# Reading a Binder Through Its Substitutions: A DUF5343 Domain-Containing Protein

The target is a DUF5343 domain-containing protein from Bacillota.

Target sequence: MAVTRNFDYPSFSTLSLETFLKSAAEARPNRVDLTYLTEFVGLPAKNADLLLSGLLTLGFINSDGGVTMEGRLAVSDQTRPSAFGSAFTRVYGEMLVVLLENDEFNLDQVHQFLDARTDLKLSGRQKVAAVFRYLLLNGDREDIKARFSQKKCFAT

Starting binder, the first current lead: SVSEAILEALAEAYESKGPEDGILLVYGYLGDDLDDETLERFLKHLDPDHAKKLRAQLKKVKEEDAQ

Structure prediction before any mutation:
């Protein structure tokens, strides 16, 4: 998962994300870069690099590390579900995942999509699927359902 | 540097959800922190039969990645 070739899908550890969010909720940084993640938050360099790339893909930081409005919403407990829901639907919309309507969580289709559309090996697909599931479970369920229902309508 | 408190909480979540989600839970949460030492520390918190199953699953992932 090199920074120079970013896949569409984040694959950072959710421990790294939770560690960052806990720290950022207190520190309220205006900018997040590798130094912030490794020295202030305390993440190992590889974990920090993957998280930084993922924060960019999720739209929580811009290309120079400046925290976006969505990033501000994501670091606050009160608005995080909305920020996660918005990022989830934007990042994973191309998967055409119609099974995420609260009563079933079908990772088999996520795995099949990743296997068909990416060069990820099994461990990489597991990591991507884990972030997918994390955002879905911690995102605003009504918001996610409504946005995916709109996509399903056009697809079906 | 994953704390024992985190590993214990993860093991409790693993035991409550069952082995079907075990790989996703461990890979997703620990990610690149999952080395041999961390795995052994984590497995000590699991039921021995579940620990054996998880080892086999992780070995399969490593074998598939090597191909």
């Amino acid at each position: 998962m090199a920074v120079t070739r970013n896949f569409d899908y984040p694959s950072f550890s959710t421990l790294s994300l939770e560690t960052f969010l806990k720290s950022a909720a207190e520190a309220r940084p205006n900018r997040v870069d590798l130094t912030y993640l490794t020295e202030f938050v305390g993440l190992p360099a590889k974990n920090a690099d993957l998280l930084l790339s993922g924060l960019l893909t999720l739209g929580f930081i811009n290309s120079d590390g400046g925290v976006t409005m969505e990033g501000r919403l994501a670091v606050s407990d009160q608005t995080r579900p909305s920020a996660f829901g918005s990022a989830f639907t934007r990042v994973y919309g191309e998967m055409l995942v119609v099974l995420l309507e609260n009563d079933e969580f079908n990772l088999d289709q996520v795995h099949q999509f990743l296997d068909a559309r990416t060069d990820l090996k099994l461990s990489g697909r597991q990591k991507v699927a884990a972030v997918f599931r994390y955002l879905l479970l911690n995102g605003d369920r009504e918001d996610i359902k409504a946005r995916f229902s709109q996509k399903k309508c056009f697809a079906t | 540097s994953v704390s024992e408190a985190i590993l214990e909480a993860l093991a409790e979540a693993y035991e409550s959800k069952g082995p079907e989600d075990g790989i996703l839970l461990v890979y997703g949460y620990l990610g690149d922190d999952l080395d041999d030492e961390t795995l052994e520390r984590f497995l000590k918190h699991l039921d021995p039969d579940h620990a054996k199953k998880l080892r086999a699953q992780l070995k399969k992932v490593k074998e598939e990645d090597a191909q």

The structures and the changes in binding described here are all a computational model's predictions; none of them was measured.

## 1. L24->A

Following L24->A, this binder is predicted to bind the target less tightly than the current lead. L24 sits on the binder's helix 2, where its greasy side chain lies against the target's L107, A129, A130 and R133. The model places A24 too uncertainly for new contacts to be read. A likely reason is size: alanine has much less surface to bury. The starting design stays the current lead.

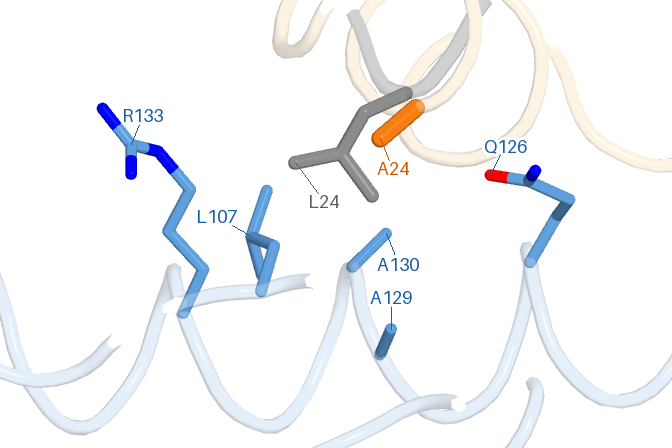
Close-up of L24->A, with the old side chain in gray, the new one in orange and the target's L107, Q126, A129, A130 and R133 in blue. These views use one predicted model apiece and draw its polar contacts as dashes; the description keeps to bonds found in a majority of the models.

## 2. D33->N

Provided D33->N is present, the binder's hold on the target is predicted to stay about the same. D33 is in a binder loop and hydrogen-bonds to the target's N47. N33 keeps that bond, while I23, elsewhere on the binder, loses its contact with the target's Q126. Asparagine is close to aspartate in size and still polar, which probably explains the small effect; the negative charge seems not to be needed here. The substitution is not carried forward.

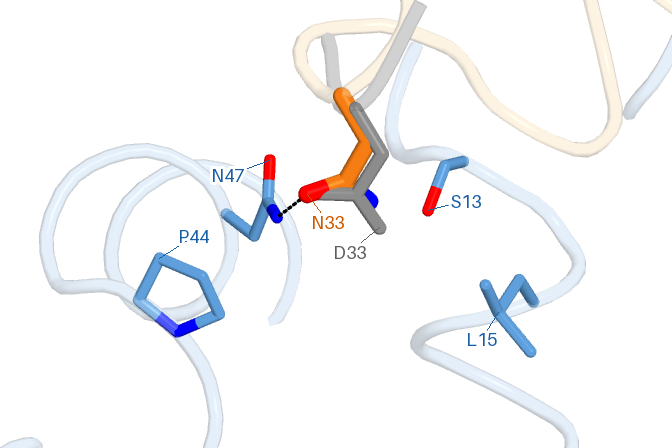
Close-up of D33->N beside the target's S13, L15, P44 and N47.

## 3. Y27->T, G28->L and D32->Y

The binder is altered by Y27->T, G28->L and D32->Y together. Its grip on the target is thereby much loosened, according to the model. In the current lead, Y27 rests against the target's S123 and Q126, G28 forms backbone hydrogen bonds with T14, and D32 makes salt bridges to K46 and K127. None of the three replacements is placed confidently. One plausible factor is charge, since tyrosine cannot pair with two lysines as aspartate does, but the trio cannot be separated. The starting design remains the lead.

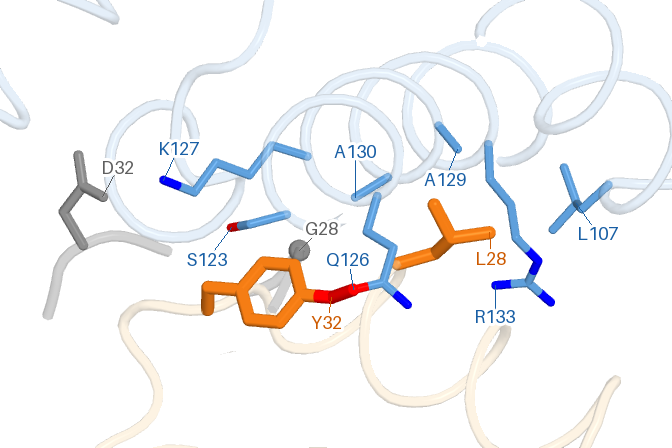
Close-up of G28->L and D32->Y, with the target's L107, S123, Q126, K127, A129, A130 and R133.

## 4. F42->L

Carrying F42->L, the binder is, in relation to the current lead, predicted to be improved in binding. Position 42 is on the binder's helix 3 and has no steady contact with the target either before or after. The changes appear elsewhere: the binder's L24 now reaches the target's Q126, while I23 lets go of it. These small shifts do not explain the gain, which may come from within the binder itself. F42->L is carried forward, and this design becomes the current lead.

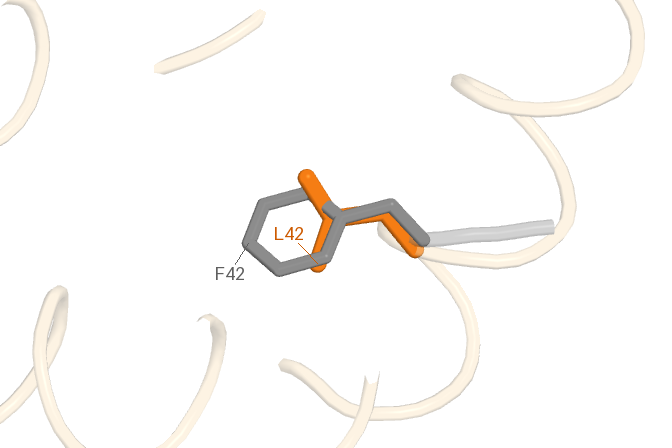
Close-up of F42->L, where no target residue is close enough to be drawn.

## 5. L24->V

With L24->V, the binder likely ranks below the current lead as a predicted binder. L24 now lies against the target's Q126, A129 and A130. V24 keeps both alanines but exchanges Q126 for L107, and the binder's Y29 gains a contact with the target's E18. The number of neighbors hardly suffers, so the likelier cause is valine's smaller side chain, which offers less greasy surface, as alanine did in step 1. The lead is unchanged.

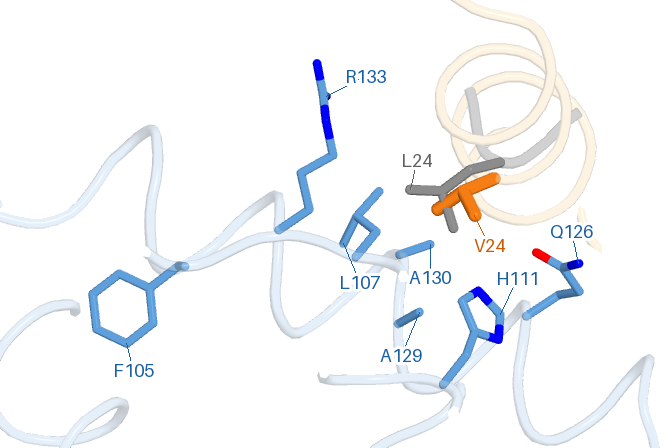
Close-up of L24->V beside the target's F105, L107, H111, Q126, A129, A130 and R133.

## 6. L24->F, Y29->F, V61->L and E64->H

Following L24->F, Y29->F, V61->L and E64->H, this binder is predicted to bind the target far less tightly. Before the change, L24 covers Q126, A129 and A130 of the target; Y29 touches T14 and L15, shares backbone hydrogen bonds with both and hydrogen-bonds to E18; V61 meets L122 and S123; and E64 also meets L122. No new side chain has a trustworthy position. Phenylalanine lacks the hydroxyl that lets Y29 bond to E18, a possible contributor, but no single substitution can be blamed. The lead stands.

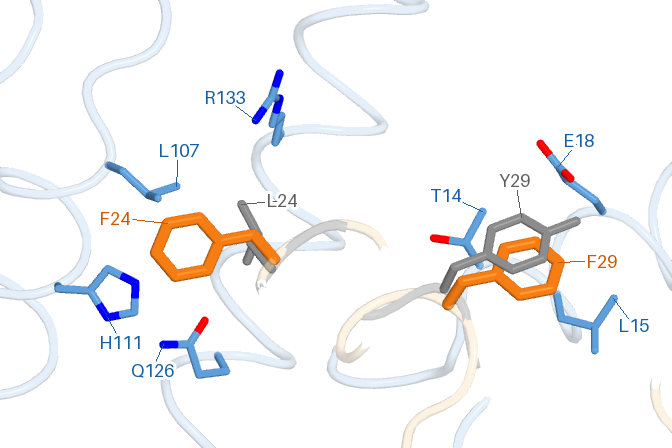
Close-up of Y29->F and L24->F, laid onto the earlier design's pose, with the target's T14, L15, E18, L107, H111, Q126 and R133.

## 7. L24->T

Provided L24->T is present, the binder's hold on the target is predicted to loosen. Threonine keeps contact with the target's A129 and A130, touches L107 and adds a hydrogen bond to Q126. Y29 of the binder also gains a contact with E18. On paper this looks like a fair exchange. The prediction suggests that, with the rest of the lead unchanged, the new bond does not repay the loss of leucine's larger greasy surface. L24 is kept.

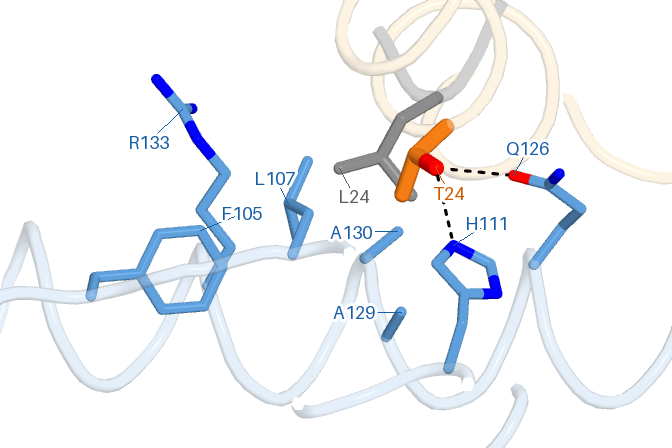
Close-up of L24->T beside the target's F105, L107, H111, Q126, A129, A130 and R133.

## 8. D21->E

The binder is altered by D21->E. Its grip on the target is thereby kept about as it was, in the model's estimate. D21, on the binder's helix 2, has no steady contact in the current lead. E21 forms a salt bridge with the target's R133. Glutamate is longer by one carbon, which probably helps it reach, yet the added bridge brings no clear predicted gain. The substitution is not carried forward.

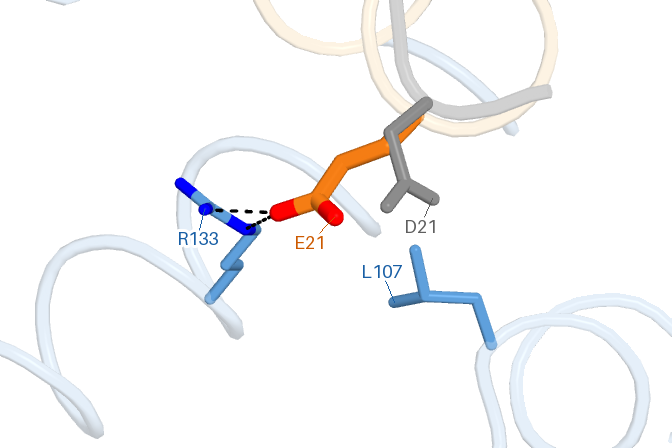
Close-up of D21->E beside the target's L107 and R133.

## 9. K17->H, I23->V, G28->A and D65->E

Carrying K17->H, I23->V, G28->A and D65->E, the binder is, in relation to the current lead, predicted to be badly impaired in binding. K17 sits near the target's R133, positive beside positive, and I23 has no steady contact. G28 shares a backbone hydrogen bond with T14. D65, on the binder's helix 4, does the most: its backbone bonds to K121, and its side chain bonds to S123 and to the backbone of L122 and S123. The new contacts cannot be read with confidence. Glutamate's extra length may disturb D65's network, though this set does not isolate it. The lead is retained.

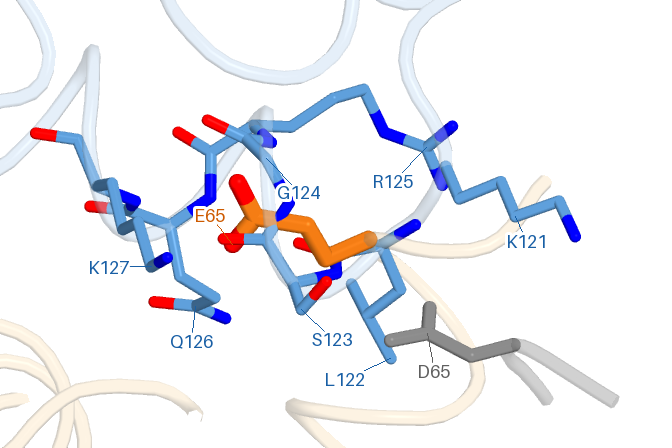
Close-up of D65->E, laid onto the earlier design's pose, with the target's K121, L122, S123, G124, R125, Q126 and K127.

## 10. L24->T, Y27->I and E64->K

With L24->T, Y27->I and E64->K, the binder likely ranks above the current lead as a predicted binder. T24 makes the same contacts as in step 7, including the hydrogen bond to the target's Q126. I27 keeps Q126 and K127 but gives up S123, and K64 still lies against L122. The contacts do not explain the gain. Because L24->T alone was predicted to hurt this same lead, the other two, singly or together, presumably offset it; which one matters is unknown. All three are carried forward in a new current lead.

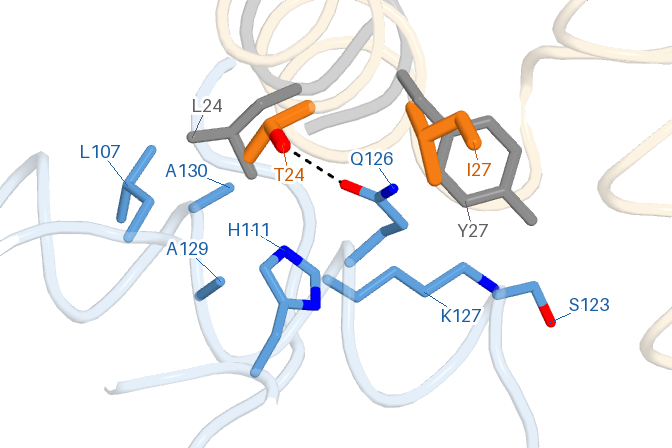
Close-up of L24->T and Y27->I, with the target's L107, H111, S123, Q126, K127, A129 and A130.

## 11. E20->Q, D21->F and D65->N

Following E20->Q, D21->F and D65->N, this binder is predicted to bind the target far less tightly. E20 lies near the target's D108, a pairing of like charges, and D21 only grazes L107. D65 holds its hydrogen-bond network at K121, L122 and S123. No replacement is confidently placed. Asparagine matches aspartate in size but lacks its charge, which may weaken that network; the blame remains shared among the three. The lead does not change.

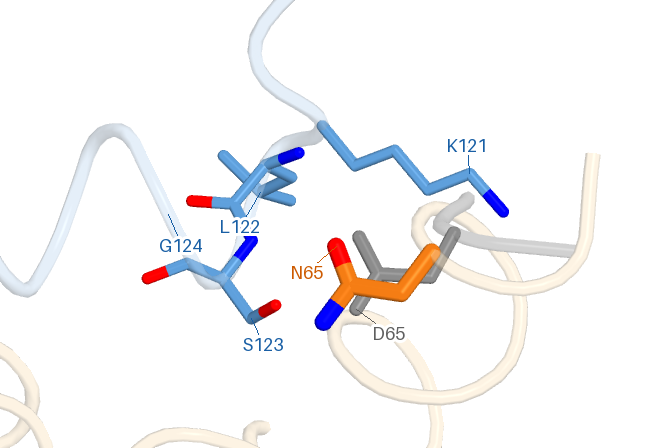
Close-up of D65->N, laid onto the earlier design's pose, with the target's K121, L122, S123 and G124.

## 12. L54->V

Provided L54->V is present, the binder's hold on the target is predicted to loosen greatly. L54 is on the binder's helix 4 and has no steady contact with the target, so the interface offers no explanation. The smaller valine may instead disturb the binder's own packing, but that is only an inference. L54 stays.

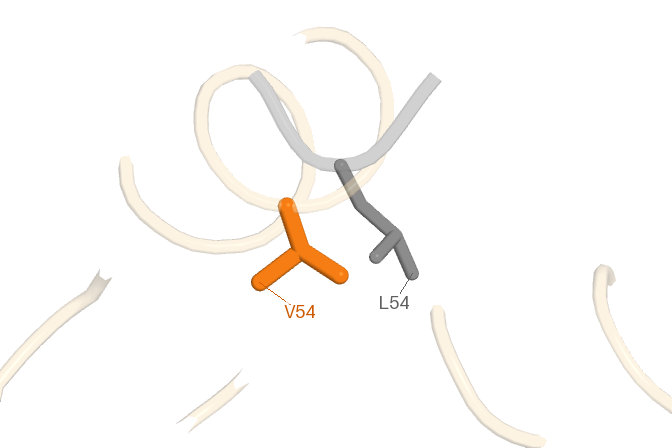
Close-up of L54->V, where no target residue is close enough to be drawn.

## 13. I27->V

The binder is altered by I27->V. Its grip on the target is thereby kept about as it was, the model predicts. V27 touches the target's Q126 and K127 just as I27 does. Nearby, the binder's T24 loses L107 and its hydrogen bond to Q126, though it still rests against Q126. The two side chains are both greasy and branched, differing by one carbon, which likely accounts for the similar result. The lead keeps I27.

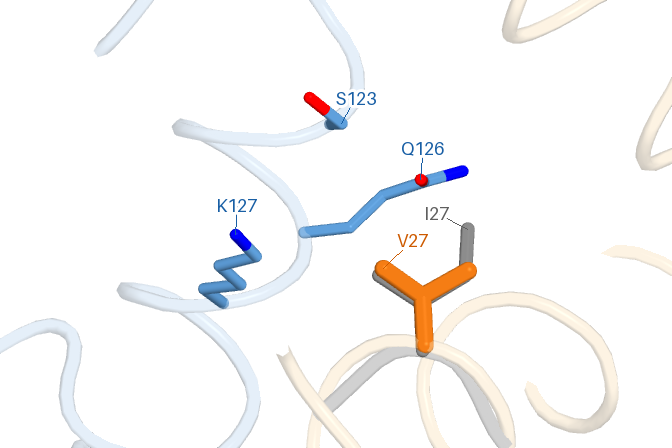
Close-up of I27->V beside the target's S123, Q126 and K127.

## 14. E20->W, T24->W, I27->Q and G28->H

Carrying E20->W, T24->W, I27->Q and G28->H, the binder is, in relation to the current lead, predicted to be severely impaired in binding. All four sit on helix 2: E20 near the target's D108, T24 among L107, Q126, A129 and A130, I27 on Q126 and K127, and G28 at T14's backbone. Their replacements have no reliable placement. Two tryptophans and a histidine add much bulk, perhaps more than this face can take, but the four effects cannot be untangled. The lead is unaltered.

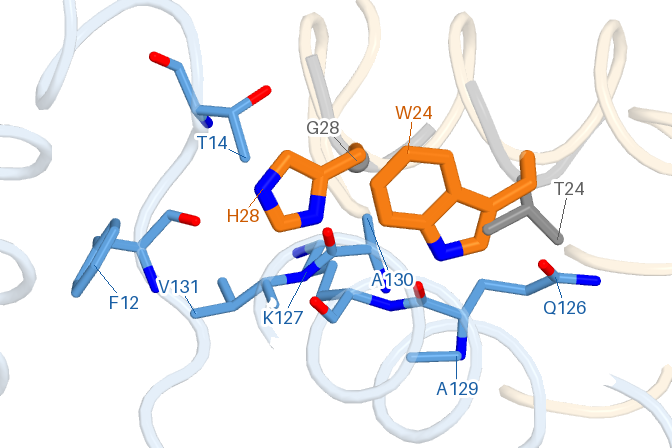
Close-up of T24->W and G28->H, laid onto the earlier design's pose, with the target's F12, T14, Q126, K127, A129, A130 and V131.

## 15. V2->I, D21->E, K62->R and K64->A

With V2->I, D21->E, K62->R and K64->A, the binder likely ranks above the current lead as a predicted binder. I2 settles against the target's L15, which V2 only grazed. E21 touches L107 and forms a salt bridge with R133. R62, like K62, has no steady contact, and A64 still meets L122. Larger greasy surface at 2 and longer reach at 21 are plausible helps, but credit belongs to the set. All four are carried forward in a new current lead.

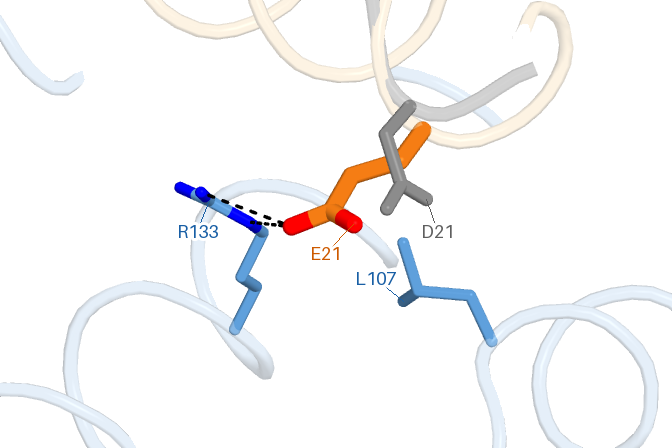
Close-up of D21->E beside the target's L107 and R133.

## 16. E20->N

Following E20->N, this binder is predicted to bind the target far less tightly. E20 lies close to the target's D108, and both are negative, so removing the charge might be expected to help. The prediction goes the other way, N20 has no confident placement, and the contacts do not say why. E20 stays in the lead.

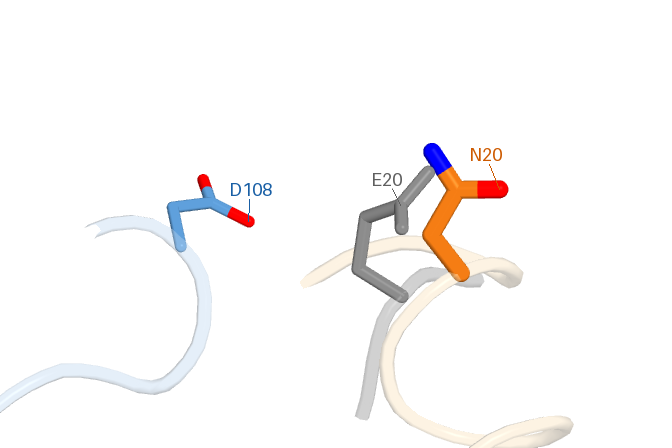
Close-up of E20->N beside the target's D108.

## 17. E21->M, L30->M and D65->N

Provided E21->M, L30->M and D65->N are present, the binder's hold on the target is predicted to loosen greatly. E21 pairs with the target's R133, L30 brushes S13 and L15, and D65 anchors the network at K121, L122 and S123. The new side chains cannot be placed reliably. Methionine has no charge to offer R133, a possible part of the loss, but the three are not separated. The lead from step 15 is kept.

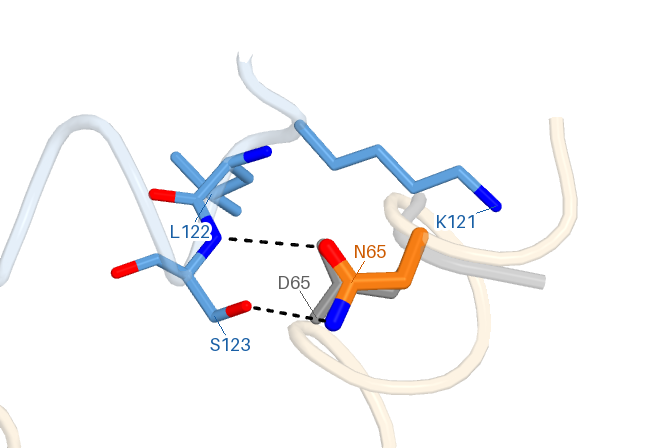
Close-up of D65->N beside the target's K121, L122 and S123.

## The final design

The best design is the lead from step 15. It differs from the start by V2->I, D21->E, L24->T, Y27->I, F42->L, K62->R and E64->A, and is predicted to bind far better.

Final sequence: SISEAILEALAEAYESKGPEEGITLVIGYLGDDLDDETLERLLKHLDPDHAKKLRAQLKKVREADAQ

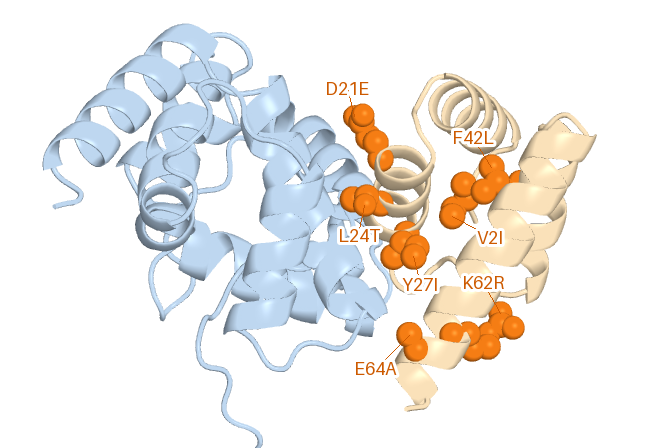
The whole final complex, target in pale blue and binder in pale orange, with the side chains that differ from the start shown as orange spheres.

## What this target wants from a binder

The predictions favor a binder whose helix 2 lies against the target, supported by helix 4 and nearby loops. Position 24 faces L107, Q126, A129 and A130 and wants a mid-sized side chain. Leucine beats alanine, valine and threonine when each is tried alone, yet threonine sits in the best design beside other changes; the aromatics appear only in sets that fail badly. Position 27 suits a greasy, branched side chain, with isoleucine and valine about equal.

Keep G28 and Y29 for their hydrogen bonds near T14, L15 and E18, though they were changed only in company. Keep acids at 32, facing K46 and K127, and at 65, facing K121 to S123; every set that altered either fared far worse, but none isolates it. At 33, aspartate and asparagine serve equally. At 21, an acid suits R133, and glutamate makes the bridge more dependably than aspartate, without a clear gain when tested alone. An isoleucine at 2 gives L15 a greasy partner.

Avoid disturbing E20 and L54: single substitutions there are predicted to be very costly, for reasons the contacts do not show. F42->L teaches the companion lesson, that a position away from the interface can also improve the prediction.